# Side-chain swaps in a minibinder against a cupin domain

The binder covered a patch of loops and neighboring strands on a putative cupin domain-containing protein from Pseudomonadota, where aromatic and aliphatic side chains lay among charged ones. All structures here were modeled, so every effect on binding is a prediction rather than a measurement.

Target sequence: MSGNLFAGLPSAPEADEHFEQLHAGAGVRIERIVSTGQCSPPGFWYEQPDDEWVVLLSGSAQLRLADEAAPRMLRPGDWVFIPARARHRVEATDPEQVSVWLAVHLPAATV

Starting binder: GLEEDFARFRRLIEENADDEEELLRIGRELAERVKAARAAGDRRAIREYREIYLAAYLARQERFPGSDELFPGIRDVFPPI

Here is the predicted structure of the unmutated complex.
């Protein structure tokens, strides 16, 4: 099975992001996320029990980690490791270009 | 119906704003409602339950900001990025 992360992209802004699981196994999930200008709801912070490694492949984004004073400005090629339970939110995604993300979720290390 | 269910959950959130355990339970129930609405393809119900879920989430965060409890259903309601 193979594919292209830039295939099947929306041609116009949509109300919701596209979320597609590309693979899952051994506690790992690999997902494509497509944003057309969406951002996290006001006051809402994502938090999850797994580690996440995410890369932006097109577009742009502002990712805010709760323990940082300012959002990280992401351009294509930038990646971020988000440890388990780290609260984060997307404050903006590119309003004029499709933003494509690849996210890998991994089990957090346990004792 | 759905309108009555929406109103009921909004009222439950208001009535239980100082009860973390109840807010977490309400969040779990709303996440189940979002999953059911998604399976049925009911986009309006998805949107309404998400809004109500967000209200429960915000009420918990406001009243219990230091809590270590993971609010339930985050990924089911709002897929991460």
């Amino acid at each position: 099975m193979s594919g292209n992360l830039f295939a099947g992209l929306p041609s116009a802004p949509e109300a919701d992001e596209h979320f597609e699981q590309l693979h899952a196994g051994a506690g790992v999930r690999i997902e494509r996320i497509v944003s057309t200008g969406q951002c996290s709801p006001p006051g809402f912070w994502y938090e999850q029990p797994d580690d996440e490694w995410v890369v932006l492949l097109s577009g742009s984004a502002q990712l805010r980690l709760a323990d940082e004073a300012a959002p990280r400005m992401l351009r294509p090629g930038d990646w971020v490791f988000i440890p388990a339970r780290a609260r984060h939110r997307v404050e903006a995604t590119d309003p004029e270009q499709v933003s494509v993300w690849l996210a890998v979720h991994l089990p957090a290390a346990t004792v | 119906g759905l309108e009555e269910d929406f109103a009921r959950f909004r009222r439950l959130i208001e009535e239980n704003a100082d009860d973390e355990e109840e807010l977490l339970r309400i969040g779990r129930e709303l996440a189940e409602r979002v999953k059911a609405a998604r399976a049925a393809g009911d986009r309006r119900a998805i949107r309404e339950y998400r809004e109500i879920y967000l209200a429960a989430y915000l009420a918990r965060q406001e009243r219990f900001p230091g809590s270590d409890e993971l609010f339930p259903g985050i990924r089911d309601v709002f897929p991460p990025i």

The 81-residue binder laid its third helix against target Pro41, Gly43, Phe44 and Trp45, while its terminal loop ran past target Tyr46 toward Ile33 and Trp101. Each design was compared with the parent sequence, the best so far. Residues belong to the binder unless identified as the target's.

1. Q61E/P80L ranked higher and became the parent sequence. Gln61 had only grazed target Arg87, whereas Glu61 formed a salt bridge with it. Leu80 replaced proline's glancing contacts with packing against target Glu17, Ser40 and Tyr46. Either swap could explain the gain.

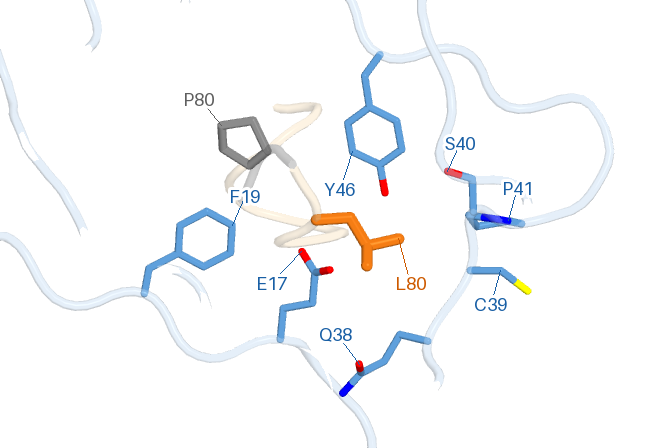
P80L is shown with the old side chain gray, the new one orange, and target residues, including Glu17, Ser40 and Tyr46, blue. These views use one predicted model apiece and draw its polar contacts as dashes; the text follows the consensus of the predictions, so the two can differ.

2. R75A/P79H ranked about level, and the parent sequence stayed. Ala75 kept contact with target Tyr46 but lost the salt bridge to target Glu31, while His79 still met target Phe19. Relief of repulsion from target Arg29 may have offset the lost bridge.

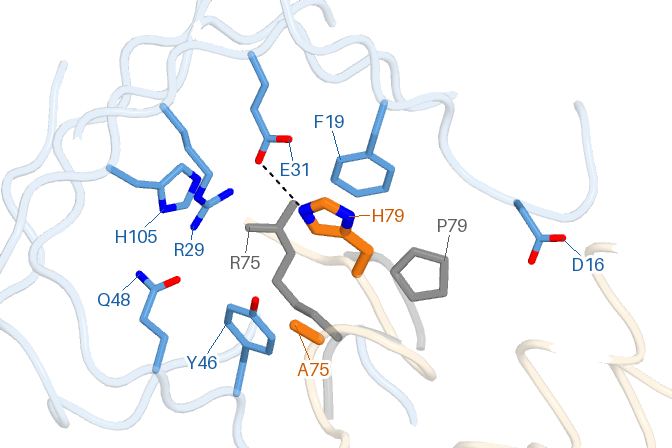
R75A/P79H is shown with target Phe19, Arg29, Glu31 and Tyr46.

3. Y53T/Y57V was predicted to diminish binding greatly. Both tyrosines had rested against target Phe44. Thr53 no longer reached it, and Val57 kept that contact but lost the hydrogen bond to the backbone of target Trp45. The shorter side chains probably covered this loop poorly.

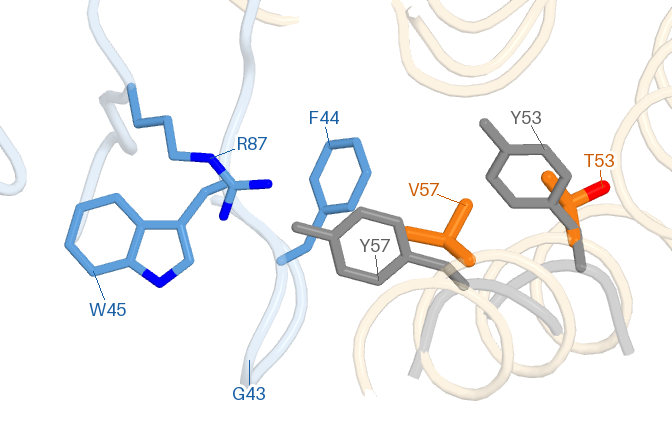
Y53T/Y57V is shown with target Phe44 and Trp45.

4. L54F/L70Q was computed to be strongly unfavorable. Phe54 lost leucine's contact with target Pro41, and Leu58 left target Gly43. Gln70 gained a hydrogen bond to the backbone of target Glu47 but gave up target Pro49. The new bond apparently could not replace the nonpolar packing.

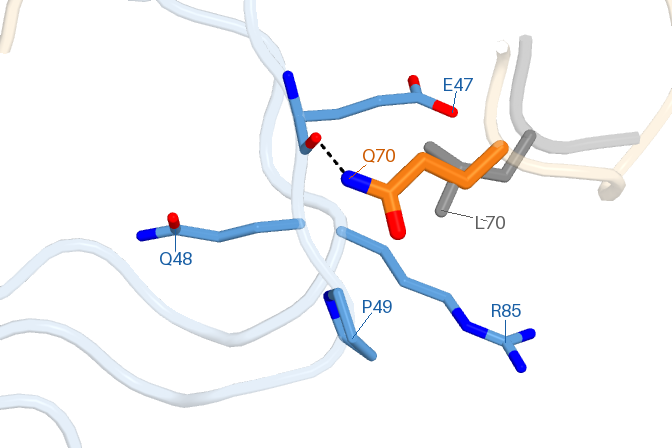
L70Q is shown with target Glu47, Gln48 and Pro49.

5. I74Q/F78Y was predicted to boost binding and was carried forward. Gln74 preserved isoleucine's packing against target Phe44 and Tyr46 while adding a hydrogen bond to the backbone of target Glu47, a plausible benefit of its amide. Tyr78 kept a ring against target Pro41 and Phe44, though contact with target Tyr46 lapsed in this model.

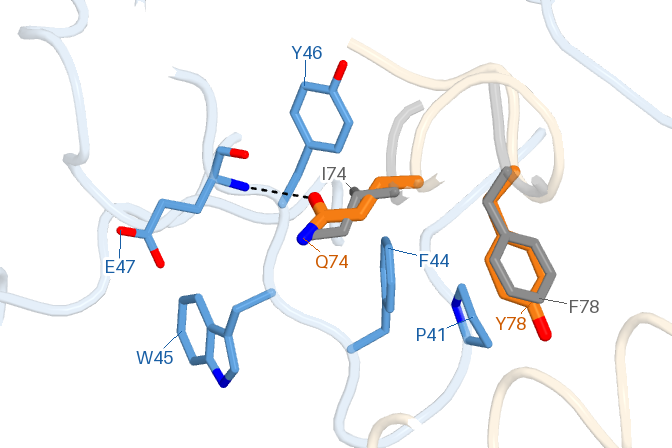
I74Q/F78Y is shown with target Pro41, Phe44, Tyr46 and Glu47.

6. R60V/L80D ranked lower. Val60 removed a positive charge near target Arg87, but Asp80 put a negative one beside target Glu17, where leucine had packed. Although Asp80 hydrogen-bonded to target Ser40, the backbones of Pro79 and Ile81 lost their bonds to target Glu17, perhaps through repulsion.

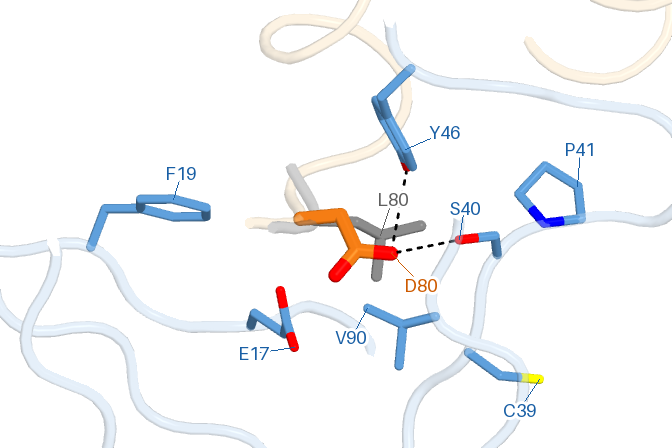
L80D is shown with target Glu17, Ser40 and Val90.

7. D18G/I81P was computed to be favorable, and both swaps entered the parent sequence. Position 18 had no lasting target contact either way. Pro81 gave up a backbone hydrogen bond to target Glu17 but added target Val54 to its contacts with target Ile33 and Trp101, suggesting that the compact ring suited this hydrophobic site. Arg50 also gained a salt bridge to target Glu17, and Gln74 a hydrogen bond to the backbone of target Trp45.

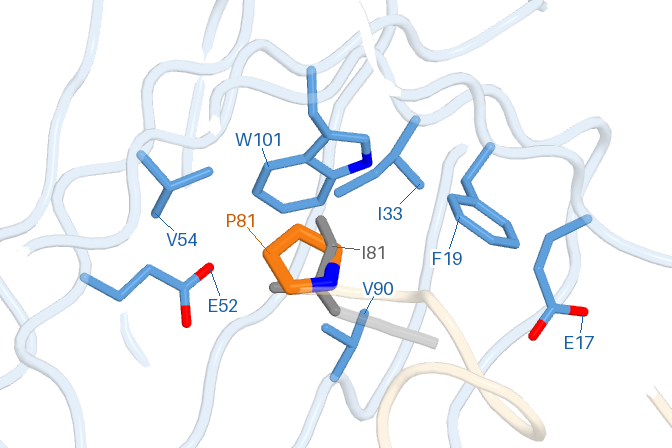
I81P is shown with target Glu17, Ile33, Val54 and Trp101.

8. Y78L/P79Y was expected to hurt binding. In the parent sequence, Tyr78 now met target Tyr46 through packing and a backbone hydrogen bond, and Leu78 lost both. Tyr79 touched the same target residues as proline, Glu17 and Phe19, so its bulk seemingly offered little compensation.

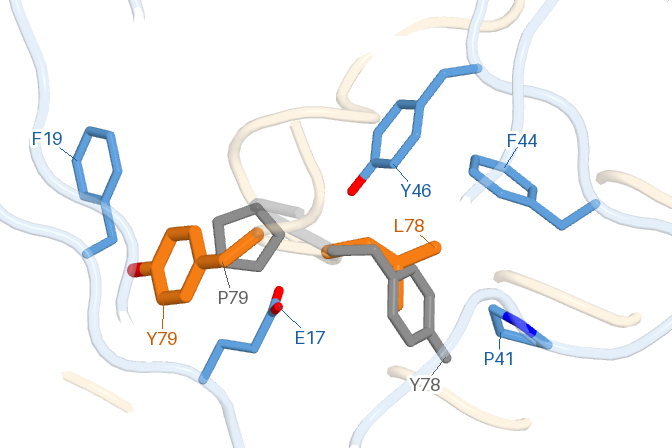
Y78L/P79Y is shown with target Glu17, Phe19, Phe44 and Tyr46.

9. With R43K/L54F, the design ranked lower. Neither residue at position 43 engaged the target. Phe54 retained contact with target Pro41 and Phe44, but Tyr53 and Leu58 lost their packing, as though the larger ring had crowded its neighbors away.

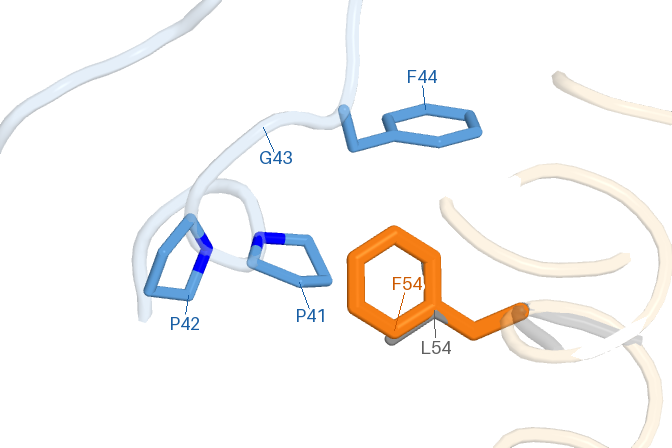
L54F is shown with target Pro41, Gly43 and Phe44.

10. E61F/R75T ranked far lower. The swaps removed the charges that had paired Glu61 with target Arg87, and Arg75 with target Glu31 and Glu52. The binder could not be placed reliably, so its new contacts were unknown. The earlier tolerance of Ala75 cautioned against blaming the loss of arginine alone.

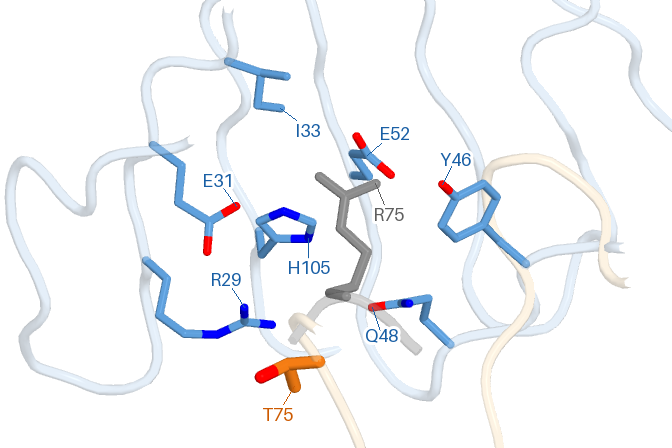
R75T, overlaid on the parent sequence's pose, is shown with target Glu31, Glu52 and His105.

11. R43K/Y57K was predicted to diminish binding sharply. Position 43 again stayed off the interface, and Lys57 kept tyrosine's contacts with target Phe44 and Trp45. However, the Tyr53 packing, the Glu61 salt bridge and one Gln74 hydrogen bond disappeared, suggesting that Tyr57 had supported the surrounding contacts.

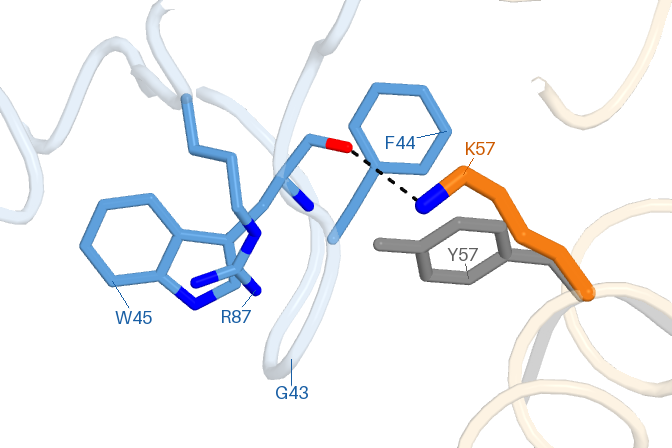
Y57K is shown with target Phe44, Trp45 and Arg87.

12. E61D/L70D was computed to be highly unfavorable. Asp61, one methylene shorter than glutamate, scarcely reached target Arg87. Asp70 formed a salt bridge with target Arg85, but lost leucine's packing and sat near the like charge of target Glu47, probably a poor exchange.

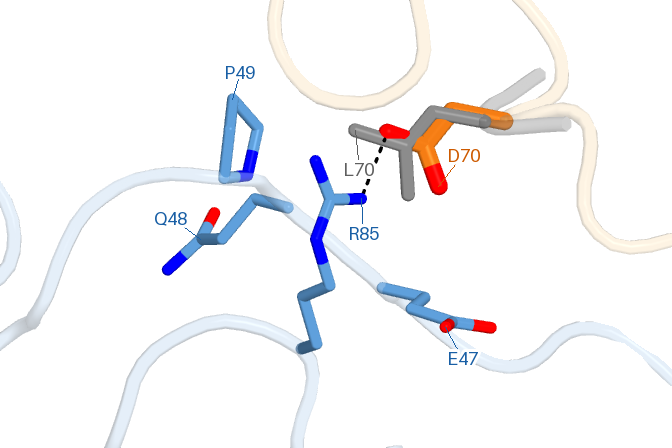
L70D is shown with target Glu47, Pro49 and Arg85.

13. Q74N/P81I ranked lower. The shorter Asn74 kept the hydrogen bond to the backbone of target Glu47 but missed that of target Trp45. Ile81 met the same hydrophobic residues as proline and regained its backbone bond to target Glu17, while Arg50 lost its salt bridge there.

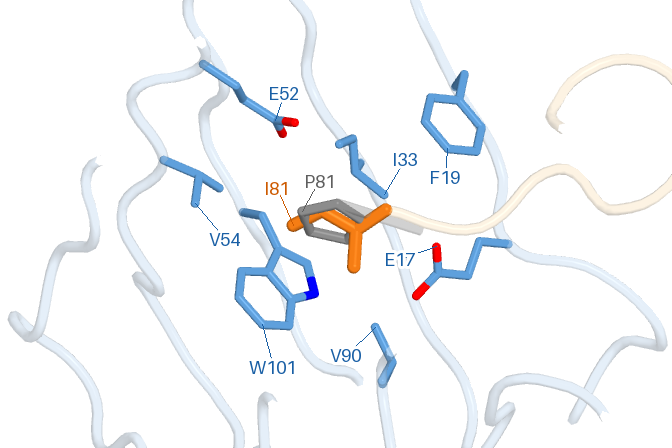
P81I is shown with target Glu17, Ile33, Val54 and Trp101.

14. L70T/Q74D was expected to hurt binding. Thr70 fell short of target Pro49, which leucine had touched. Asp74 gained a hydrogen bond to target Gln48 but, like asparagine, lost the one to target Trp45, hinting that glutamine's length mattered.

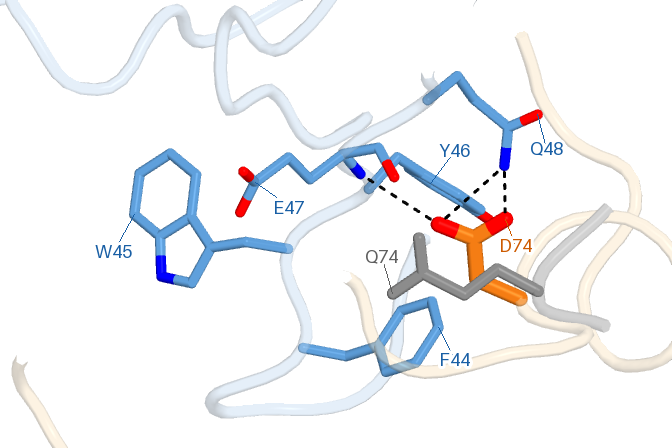
Q74D is shown with target Trp45, Glu47 and Gln48.

15. For L54W/P81T, the computed effect was unfavorable. Trp54 traded target Phe44 for packing and a hydrogen bond at target Pro42. Thr81 made only faint contacts where proline had sat against target Ile33, Val54 and Trp101, a site likely ill suited to a hydroxyl group.

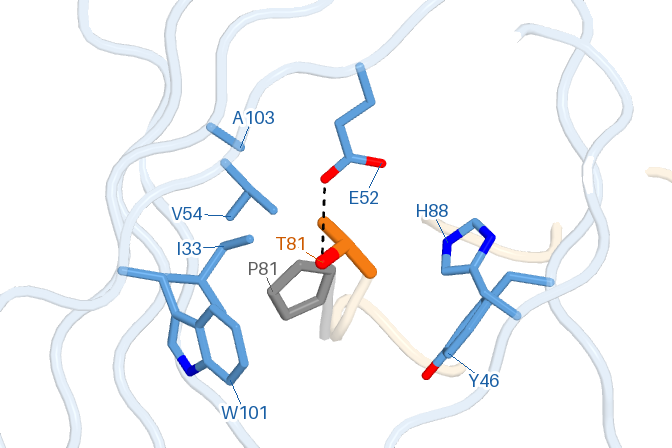
P81T is shown with target Ile33, Val54 and Trp101.

16. Y78T/P81A was predicted to diminish binding. Thr78 still touched target Pro41 and Phe44 but lost target Tyr46, and Ala81 gave up proline's hydrophobic packing. Both side chains were probably too small to fill their sites.

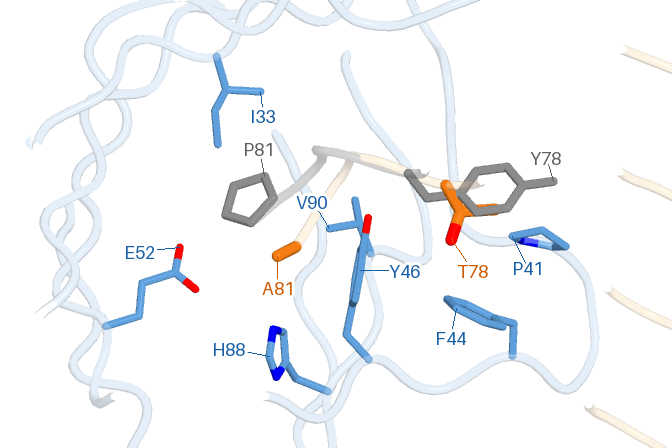
Y78T/P81A is shown with target Ile33, Pro41, Phe44 and Tyr46.

17. R50K/Y78F was computed to be roughly neutral and was not adopted. Lys50 preserved the salt bridges to target Asp16 and Glu17, and Phe78 reproduced tyrosine's contacts. A positive charge and an aromatic ring appeared sufficient at these positions.

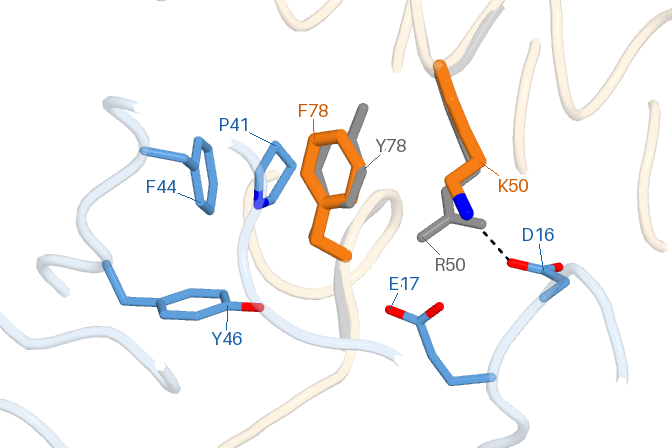
R50K/Y78F is shown with target Asp16, Glu17, Phe44 and Tyr46.

18. Y57H/L58V ranked much lower. His57 retained the packing against target Phe44 and the hydrogen bond to target Trp45, and Val58 still touched target Gly43. Tyr53 lost its contact with target Phe44, but so modest a change did not explain the size of the drop.

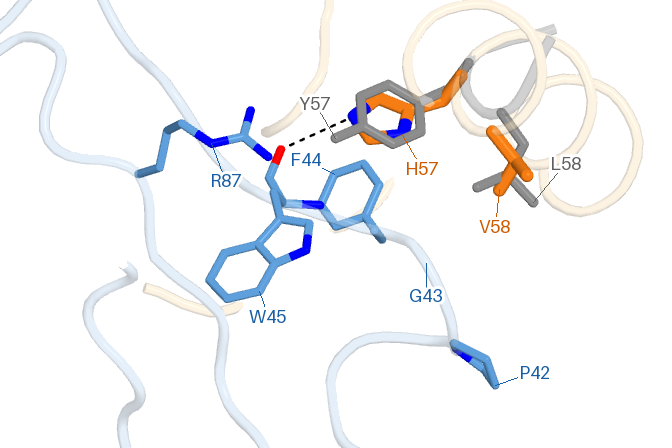
Y57H/L58V is shown with target Gly43, Phe44 and Trp45.

The best overall was design 7, which carried D18G/Q61E/I74Q/F78Y/P80L/I81P. It ranked far higher than the starting binder, and its interface was predicted with confidence.

Final binder: GLEEDFARFRRLIEENAGDEEELLRIGRELAERVKAARAAGDRRAIREYREIYLAAYLAREERFPGSDELFPGQRDVYPLP

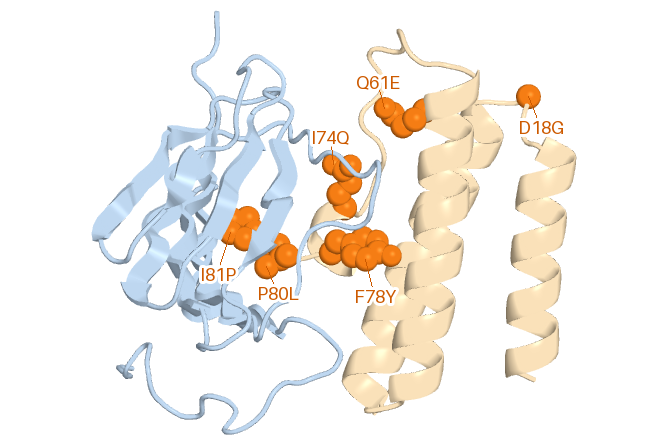
The final complex is shown with the target pale blue, the binder pale orange, and side chains that differ from the start as orange spheres.

Because swaps came in pairs, the preferences of single positions remained inferences. On the third helix, the predictions favored Tyr53, Leu54, Tyr57 and Leu58 against the target loop from Pro41 to Trp45. Charges flanked this cluster: arginine or lysine at position 50 for target Asp16 and Glu17, and glutamate at 61, long enough to reach target Arg87.

In the terminal loop, they favored leucine at 70 against target Pro49, glutamine at 74 for hydrogen bonds to the target backbone, tyrosine or phenylalanine at 78, leucine at 80, and proline at 81 against target Ile33, Val54 and Trp101. Arg75 paired with target Glu31 and Glu52, although its necessity was uncertain. The predictions disfavored designs with large rings at 54, replacements for Tyr57, polar residues at 70, shortened side chains at 61, 74 or 78, alanine or threonine at 81, or acidic groups beside target Glu17 and Glu47.